# Side-chain changes in a nanobody against a Stage 0 sporulation protein A homolog

The target is a Stage 0 sporulation protein A homolog from Eubacteriales.

Target sequence: MKIAICDDDKNELFRILSVLADYQTQRNIEFSYKPFDNSTELASNLLQEHYDIYLLDVVMPGLNGIELAKEIRSSDKAADIIFLTSSPEFAVESYTVKASNYLVKPV

Starting nanobody, numbered sequentially along the chain: QVQLVESGGGLVQAGGSLRLSCAASGRTSSTYIMGWFRQAPGKERESVAAIDWDDGSTHYADSVKGRFTISRDNSKNTVYLQMNSLKPEDTAVYYCAALPRDPNGFITGPAYWGQGTQVTVSS

A model of the two together, with the target as the first chain:
Amino acid sequence: MKIAICDDDKNELFRILSVLADYQTQRNIEFSYKPFDNSTELASNLLQEHYDIYLLDVVMPGLNGIELAKEIRSSDKAADIIFLTSSPEFAVESYTVKASNYLVKPV
Amino acid sequence: QVQLVESGGGLVQAGGSLRLSCAASGRTSSTYIMGWFRQAPGKERESVAAIDWDDGSTHYADSVKGRFTISRDNSKNTVYLQMNSLKPEDTAVYYCAALPRDPNGFITGPAYWGQGTQVTVSS
């Protein structure tokens, strides 16, 4: 199982990594994960990698999380997309990309 | 496998300083994101600070920003946490952790954890 995490705020990105590391230790489960601090870098990476789960911030410069989710859905209808954001007003738009969940920070 | 040993904890008066060390030993073919976590009694463990071993970039929790500094010594495979202006709410067991990365940037194994070091800040 592969997880992509994308958030242009490095402090928040590392906080999410810390949560995943603690979760993996507590649950003794095996998964791999890769952080991205640039949404266009993740979009380009989709040409070479696929992920089972995407943890995306919504508000990012350049390609925002909703636009990034549309890029993901153009090639992957089954992946789980979870938005982690301080912006609850985008919850309806998350439905249009069939996001699995929409969580408002802090989580 | 990587083994992490914390040191430098103790009892200190509010406003004082401590420096924590985390020495990493064992197989080091991976690169790491290394960090400090803390857990106070009855609370969930929280991230305090992290450093990316490759590019030296750092992260801090809001509650410690400006007071704590994470740093590394590559020659000793050691990460430090300099804690200044300590407050009673900084009292916790402090854990070092290492998140191994493969050459493609994936964190693929479980995190390595130290056994923890107690920091107690008295008012």
């Amino acid at each position: 199982m592969k997880i992509a995490i994308c958030d242009d705020d490095k402090n928040e990105l590392f906080r999410i990594l810390s949560v995943l590391a603690d979760y993996q230790t507590q649950r003794n489960i095996e998964f791999s994960y890769k952080p991205f601090d640039n949404s266009t870098e993740l979009a380009s990476n989709l040409l070479q990698e696929h992920y089972d789960i995407y943890l995306l911030d919504v508000v990012m410069p350049g390609l925002n999380g909703i636009e990034l989710a549309k890029e993901i859905r153009s090639s992957d209808k089954a992946a789980d997309i979870i938005f982690l954001t301080s912006s609850p007003e985008f919850a309806v738009e998350s439905y249009t990309v069939k996001a699995s969940n929409y969580l408002v920070k802090p989580v | 496998q990587v083994q992490l040993v914390e040191s430098g904890g103790g009892l200190v008066q509010a406003g004082g300083s401590l420096r924590l060390s985390c020495a990493a030993s064992g197989r080091t073919s991976s690169t790491y994101i290394m960090g400090w976590f803390r857990q106070a009694p009855g609370k969930e463990r929280e991230s305090v600070a992290a450093i990316d071993w490759d590019d030296g970039s750092t992260h801090y929790a809001d509650s410690v920003k400006g007071r704590f500094t994470i740093s590394r010594d590559n020659s000793k495979n050691t990460v430090y946490l300099q804690m200044n202006s300590l407050k009673p709410e900084d009292t916790a067991v402090y854990y070092c952790a290492a998140l191994p990365r493969d050459p493609n940037g994936f964190i693929t194994g479980p995190a390595y954890w130290g056994q923890g070091t107690q920091v107690t800040v008295s008012s």

All structures and binding outcomes described here are computed, and none has been measured.

## S57E

The S57E variant is predicted to keep the binding strength of the template, the best design so far. In CDR2, Ser57 only grazes the target's Phe14, whereas Glu57 forms a salt bridge with the target's Lys10. It also lies near the target's Asp37, whose like charge may cancel the benefit. The change is not retained.

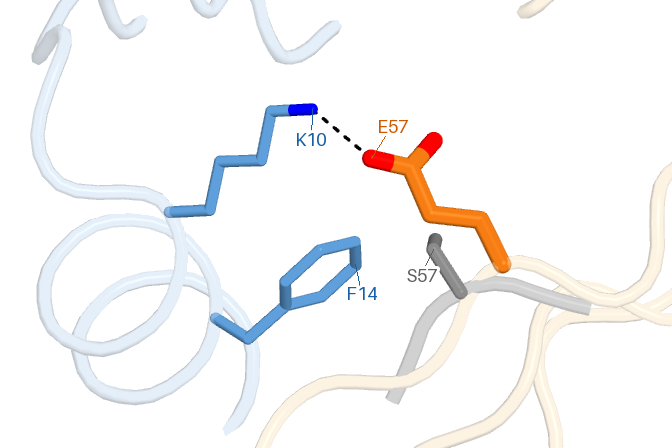
S57E beside the target's Lys10 and Phe14, with the old side chain gray, the new one orange and target residues blue. These views use one predicted model apiece and draw its polar contacts as dashes; a bond that most other predictions lack is treated as absent in the text.

## L99R

The model output for L99R indicates severely impaired binding. Leu99 in CDR3 rests against Ala21 of the target helix, while the arginine variant has no reliable placement. A long, charged side chain probably suits this small nonpolar surface poorly, and leucine stays.

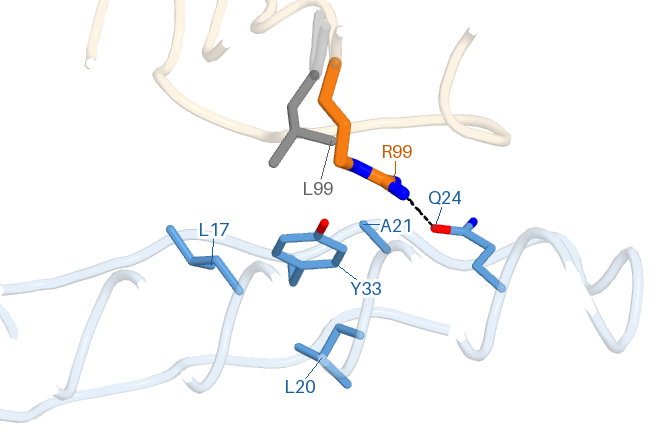
L99R with the target's Leu17, Leu20, Ala21, Gln24 and Tyr33.

## N104D+F106W

With the template as the baseline, N104D+F106W lowers predicted affinity and is discarded. Both CDR3 positions keep their contacts: residue 104 hydrogen-bonds through its backbone to the target's Lys34, and Trp106, like phenylalanine, lies against the target's Lys2, Ser32, Tyr33, Lys34, Glu49 and Tyr51. The larger ring may fit less comfortably, but this step cannot separate the changes.

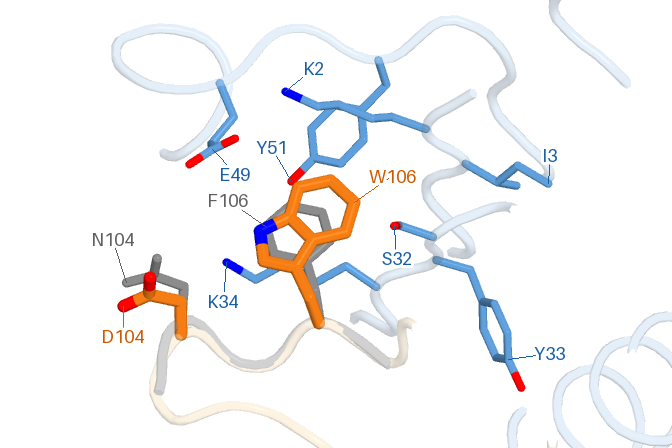
N104D+F106W with target residues including Lys2, Lys34, Glu49 and Tyr51.

## H59L+F106G

The modelled interaction of H59L+F106G is far weaker than the template's, and the variant cannot be placed with confidence. His59 in CDR2 normally touches the target's Asn11 and Phe14 and hydrogen-bonds to the Asn11 backbone. Leucine's side chain cannot make that bond, and glycine removes the broad aromatic contact at 106. Either loss could be responsible, and neither change is kept.

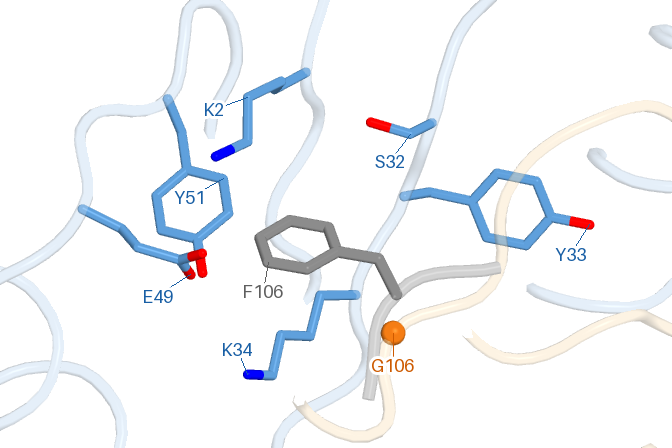
F106G with the target's Lys2, Ser32, Tyr33, Lys34, Glu49 and Tyr51.

## I107R

For I107R, the model predicts greatly impaired binding. Ile107 in CDR3 sits against the target's Leu17 and Tyr33 and forms a backbone-to-backbone hydrogen bond with Tyr33. The variant yields no dependable complex, plausibly because this hydrophobic site cannot accommodate a charge. Isoleucine remains.

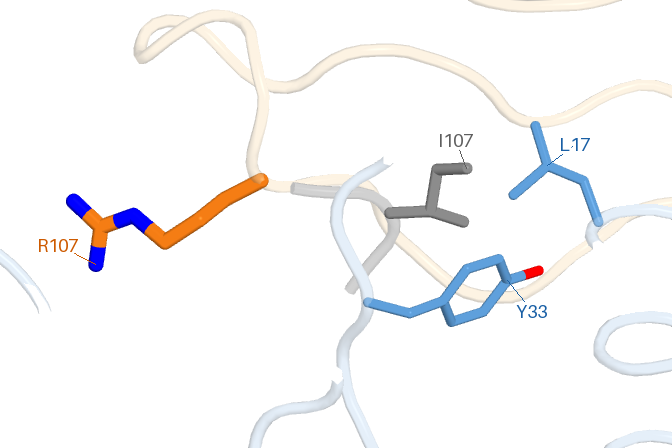
I107R laid onto the earlier pose, with the target's Leu17 and Tyr33.

## L99A+G109A

Relative to the template, L99A+G109A sharply lowers computed affinity, leaving the binding mode uncertain. Alanine shortens the side chain that reaches the target's Ala21, while a methyl group is added at CDR3 position 109, which only brushes the target's Gln24. Lost hydrophobic contact is a plausible cause, though not an isolated one. The pair is dropped.

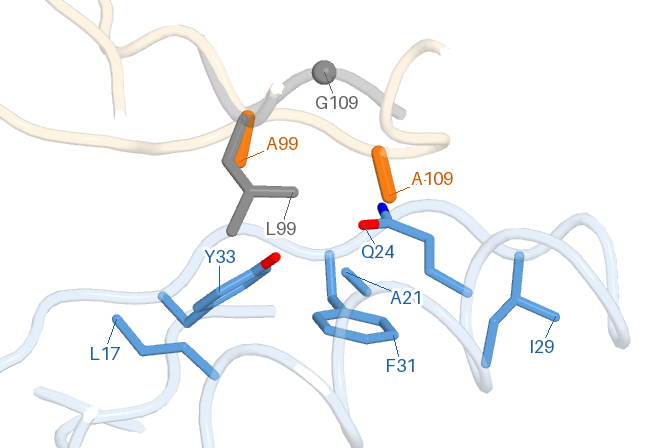
L99A+G109A laid onto the earlier pose, with target residues including Ala21 and Gln24.

## D52N+P100E

The D52N+P100E variant retains about the template's predicted strength and is not adopted. Asn52 in CDR2 loses aspartate's marginal contact with the target's Phe14, and CDR3 position 100 has no stable contact before or after. Their peripheral location may explain why altered charges matter little.

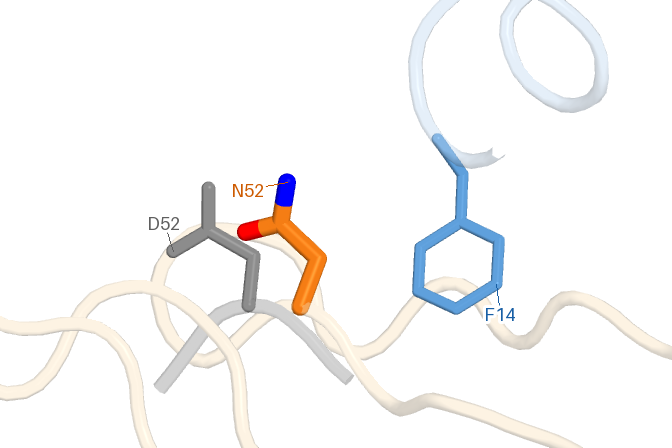
D52N beside the target's Phe14.

## T31I

The model output for T31I shows improved binding, and this variant becomes the template. Neither residue at this CDR1 position contacts the target steadily, but the pose shifts. The binder's Tyr32 gains the target's Lys10 and Pro35, and its Ile33 also meets Lys10, while contacts such as binder Phe37 with target Ser18 are lost. The benefit appears indirect, perhaps arising from loop conformation.

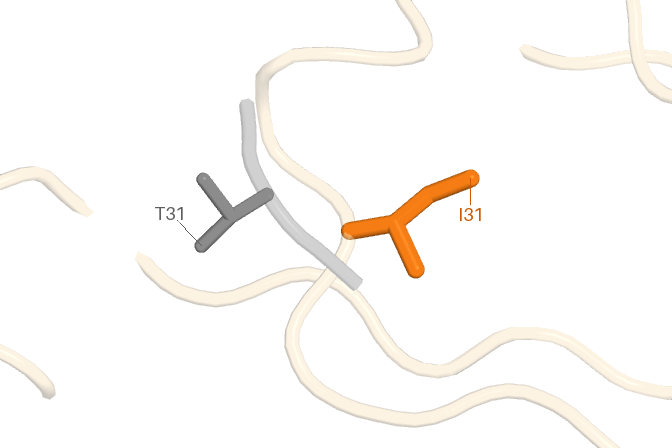
T31I with the old binder laid onto the new pose and no target residue close enough to draw.

## G35L

Against this new baseline, G35L raises predicted affinity and is carried forward. In CDR1, Gly35 grazes the target's Phe14, and Leu35 only grazes its Ala21, but the pose moves again. The binder's Tyr32 and Ile33 leave the target's Lys10 for Leu17, and its Phe37 exchanges Phe14 for Ala21. The added bulk may favor a seating with better hydrophobic contact along the helix.

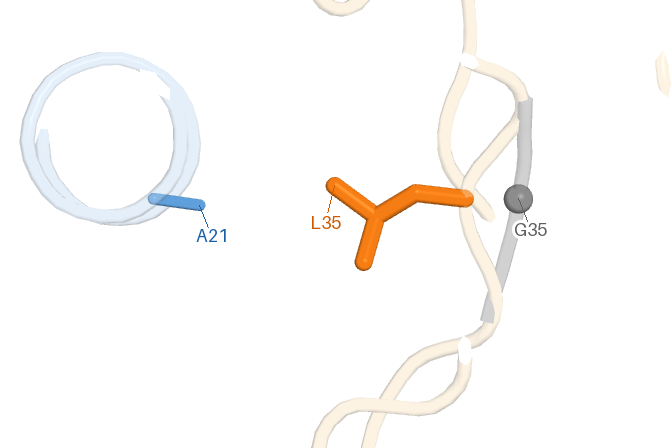
G35L near the target's Ala21, with the old binder laid onto the new pose.

## Y32F+S57W

The interaction computed for Y32F+S57W matches the template's in strength, so the template stands. Phe32 preserves tyrosine's contacts with the target's Leu17 and Pro35, suggesting that the hydroxyl is dispensable. Trp57 keeps the target's Phe14, which serine now contacts, and adds Lys10 without evident net benefit.

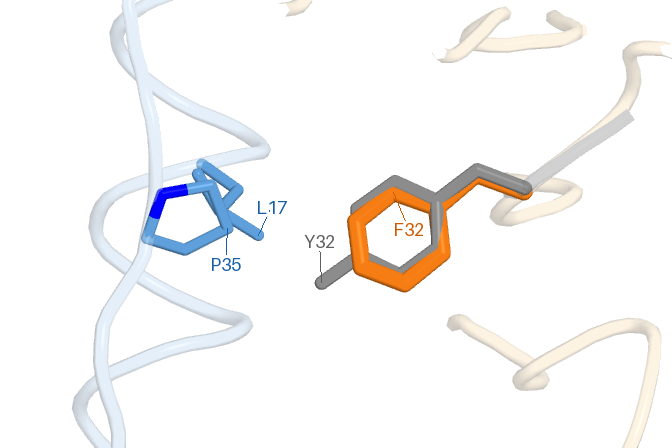
Y32F with the target's Leu17 and Pro35.

## N104D

For N104D alone, predicted binding is essentially unaltered, and asparagine stays. The hydrogen bond to the target's Lys34 persists, as expected of one made by the binder's backbone. This points to F106W as the likelier liability in the earlier pair, although the template has since changed.

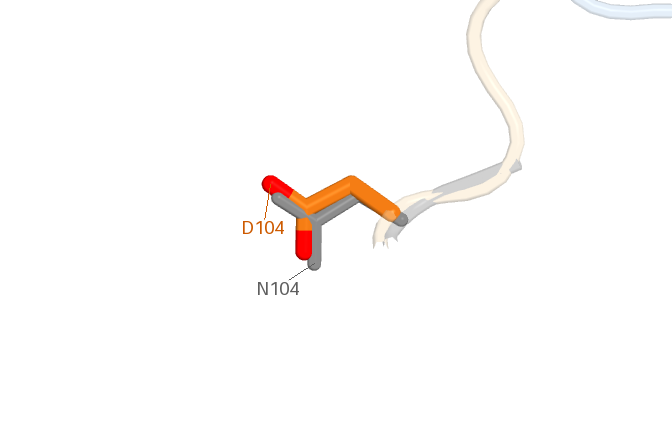
N104D, with no target residue close enough to draw.

## I107F+G109S

Compared with the template, I107F+G109S greatly lowers predicted affinity and is rejected. Phe107 keeps the backbone bond to the target's Tyr33 and the contacts with Tyr33 and Pro35, and additionally reaches Leu17. Ser109 only skims the target's Gln24. These contacts do not explain the loss; the rigid ring may fit poorly, but serine could also contribute.

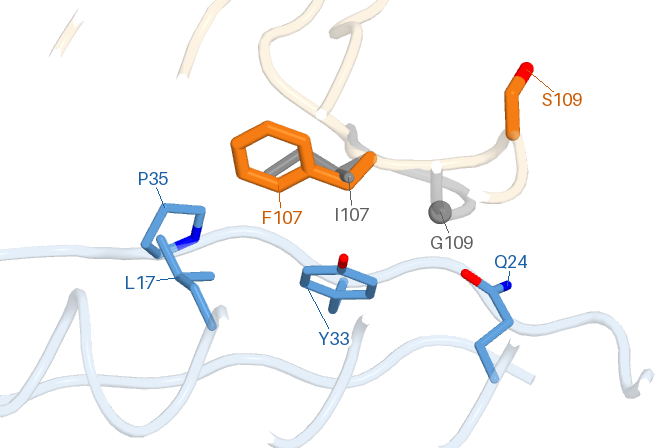
I107F+G109S with the target's Leu17, Gln24, Tyr33 and Pro35.

## P110T

The P110T variant holds the template's modelled strength and is not kept. Pro110 in CDR3 lies against the target's Ala21, whereas threonine meets Gln24. In the binder's framework, Phe37 moves from the target's Ala21 and Thr25 to Ser18, and Arg45 regains a salt bridge with the target's Asp22 that the starting design has. These exchanges appear to balance.

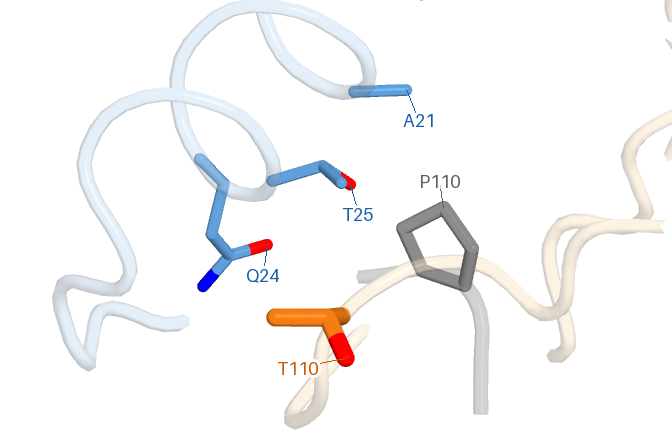
P110T with the target's Ala21, Gln24 and Thr25.

## P110E

The model output for P110E likewise indicates little change in binding. Glutamate gives up the target's Ala21 and only approaches Gln24, Thr25 and Asn28. This polar edge seems to tolerate a charge without rewarding it, and the template is unchanged.

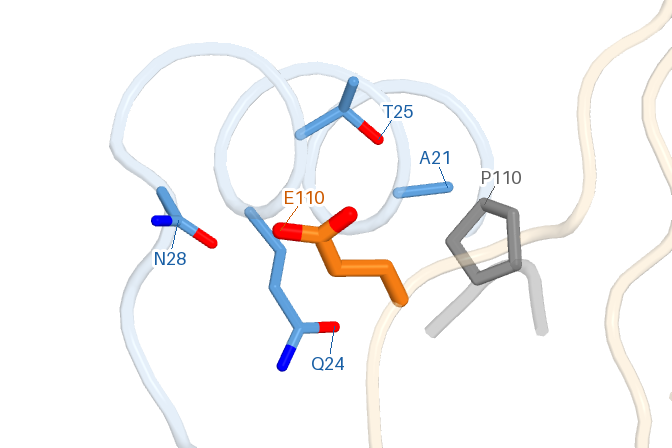
P110E with the target's Ala21, Gln24, Thr25 and Asn28.

## P110S

P110S leaves computed affinity near the baseline and is also set aside. Serine replaces the contact with the target's Ala21 by glancing ones with Gln24 and Thr25. Proline thus appears unnecessary here, although the polar replacements bring no advantage.

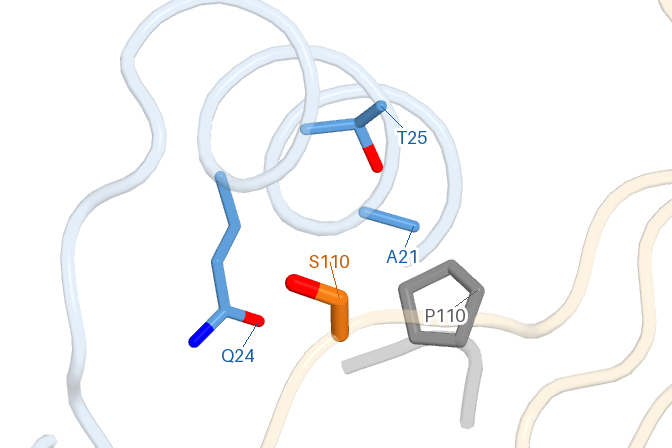
P110S with the target's Ala21, Gln24 and Thr25.

## I51W+L99S

The predicted interaction of I51W+L99S loses strength against the template, and the pair is discarded. Trp51 in CDR2, like isoleucine, hardly reaches the target's Phe14. Leu99 only grazes the target's Tyr33 in this template, and serine has no lasting contact. Every variant lacking Leu99 fares worse, suggesting that it supports the loop or the interface, though tryptophan may share responsibility here.

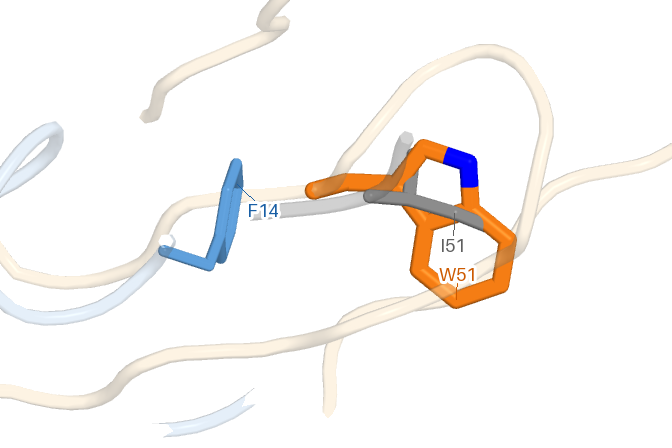
I51W beside the target's Phe14.

## G105W

For G105W, the model indicates impaired binding, so glycine remains. This CDR3 residue passes lightly over the target's Tyr33, Lys34 and Pro35, and tryptophan only brushes the last two. The ring finds no substantial contact and may disturb a backbone conformation that suits glycine.

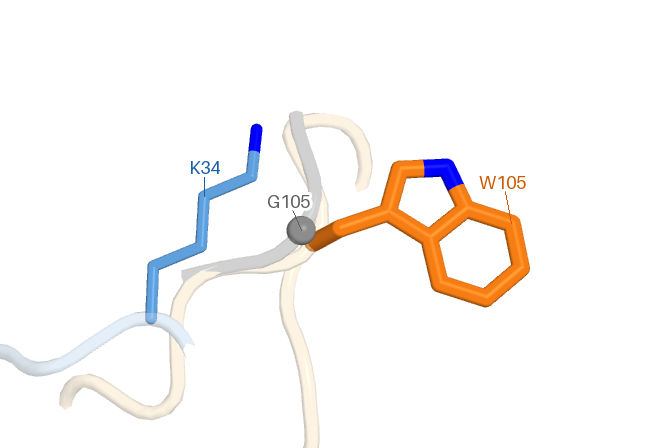
G105W beside the target's Lys34.

## G109Q+P110L

With the template as the baseline, G109Q+P110L raises predicted affinity, and both changes are retained. Gln109, like glycine, is only loosely in touch with the target's Gln24, while Leu110 lies against Gln24 instead of Ala21. The binder's Arg45 bridges to the target's Asp22, and its His59 bonds to the Asn11 backbone, but both also occur with the neutral P110E and P110S. Leucine may cover Gln24 better than polar residues do, although neither change is tested alone.

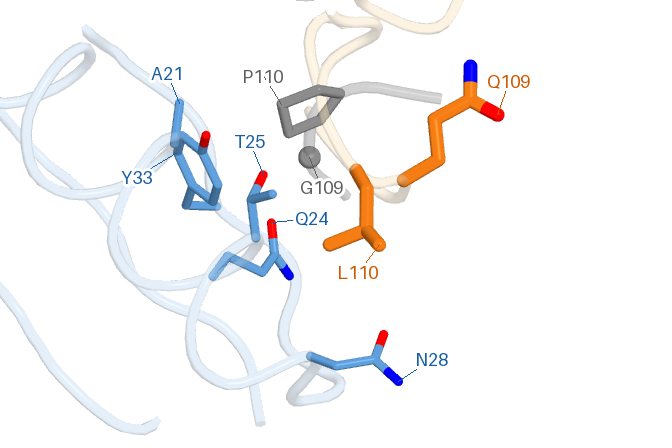
G109Q+P110L with the target's Ala21, Gln24, Thr25, Asn28 and Tyr33.

## T108Y

The T108Y variant makes a weaker modelled interaction than the template and is not adopted. Both residues at this CDR3 position rest on the target's Ser32, so the contacts offer no clear explanation. Threonine's β-branched shape may better support an extended backbone beside the target strand.

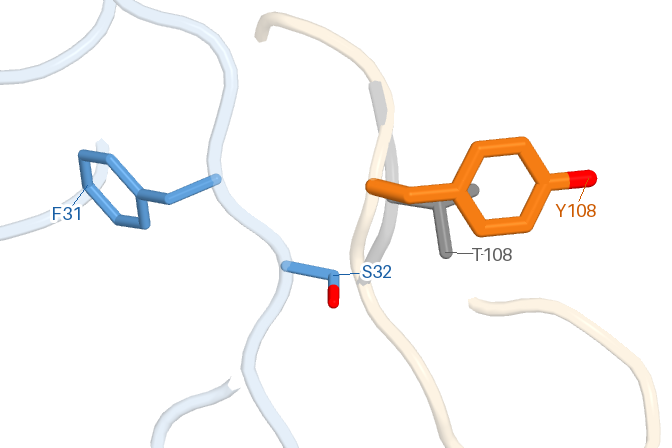
T108Y with the target's Phe31 and Ser32.

## The resulting design

The best design is T31I+G35L+G109Q+P110L, predicted to bind far better than the starting nanobody through a confidently modelled interface.

Final sequence: QVQLVESGGGLVQAGGSLRLSCAASGRTSSIYIMLWFRQAPGKERESVAAIDWDDGSTHYADSVKGRFTISRDNSKNTVYLQMNSLKPEDTAVYYCAALPRDPNGFITQLAYWGQGTQVTVSS

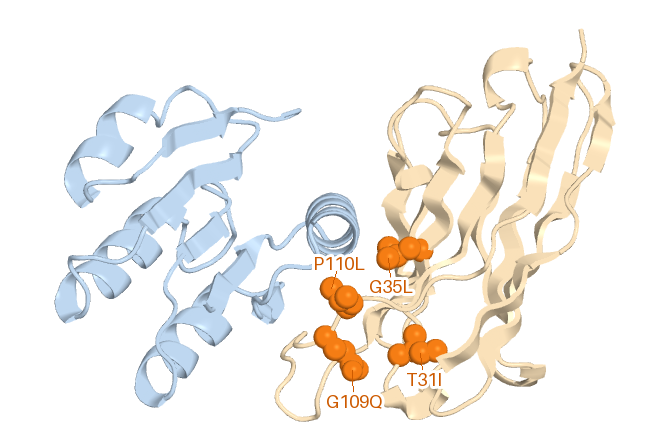
The final complex, with the target pale blue, the binder pale orange and side chains that differ from the start as orange spheres.

## What the target wants from a binder

Along the target strand from Ser32 to Pro35, the predictions favor CDR3 backbone hydrogen bonds from positions 104 and 107. They also favor phenylalanine at 106, isoleucine at 107, and the compact Gly105 and Thr108. Position 104 accepts asparagine or aspartate.

Along the target helix, they favor hydrophobic binder residues: an aromatic ring at 32 and isoleucine at 33 against Leu17, and leucines at 35, 99 and 110 against Ser18, Ala21 and Gln24, respectively. Leu110 is supported only together with Gln109, and Ile31 seems to help indirectly. Polar contacts flank this surface, with the binder's Asp55, His59, Arg45 and Trp113 meeting the target's Lys10, Asn11, Asp22 and Thr25, respectively.

The predictions disfavor arginine at 99 or 107 and large aromatic residues at 105 or 108. Paired changes also caution against shrinking Leu99, replacing His59 or Phe106, and enlarging Ile107. An added salt bridge or bulk at 57 brings no computed gain, so a new contact alone is a poor guide to a better design.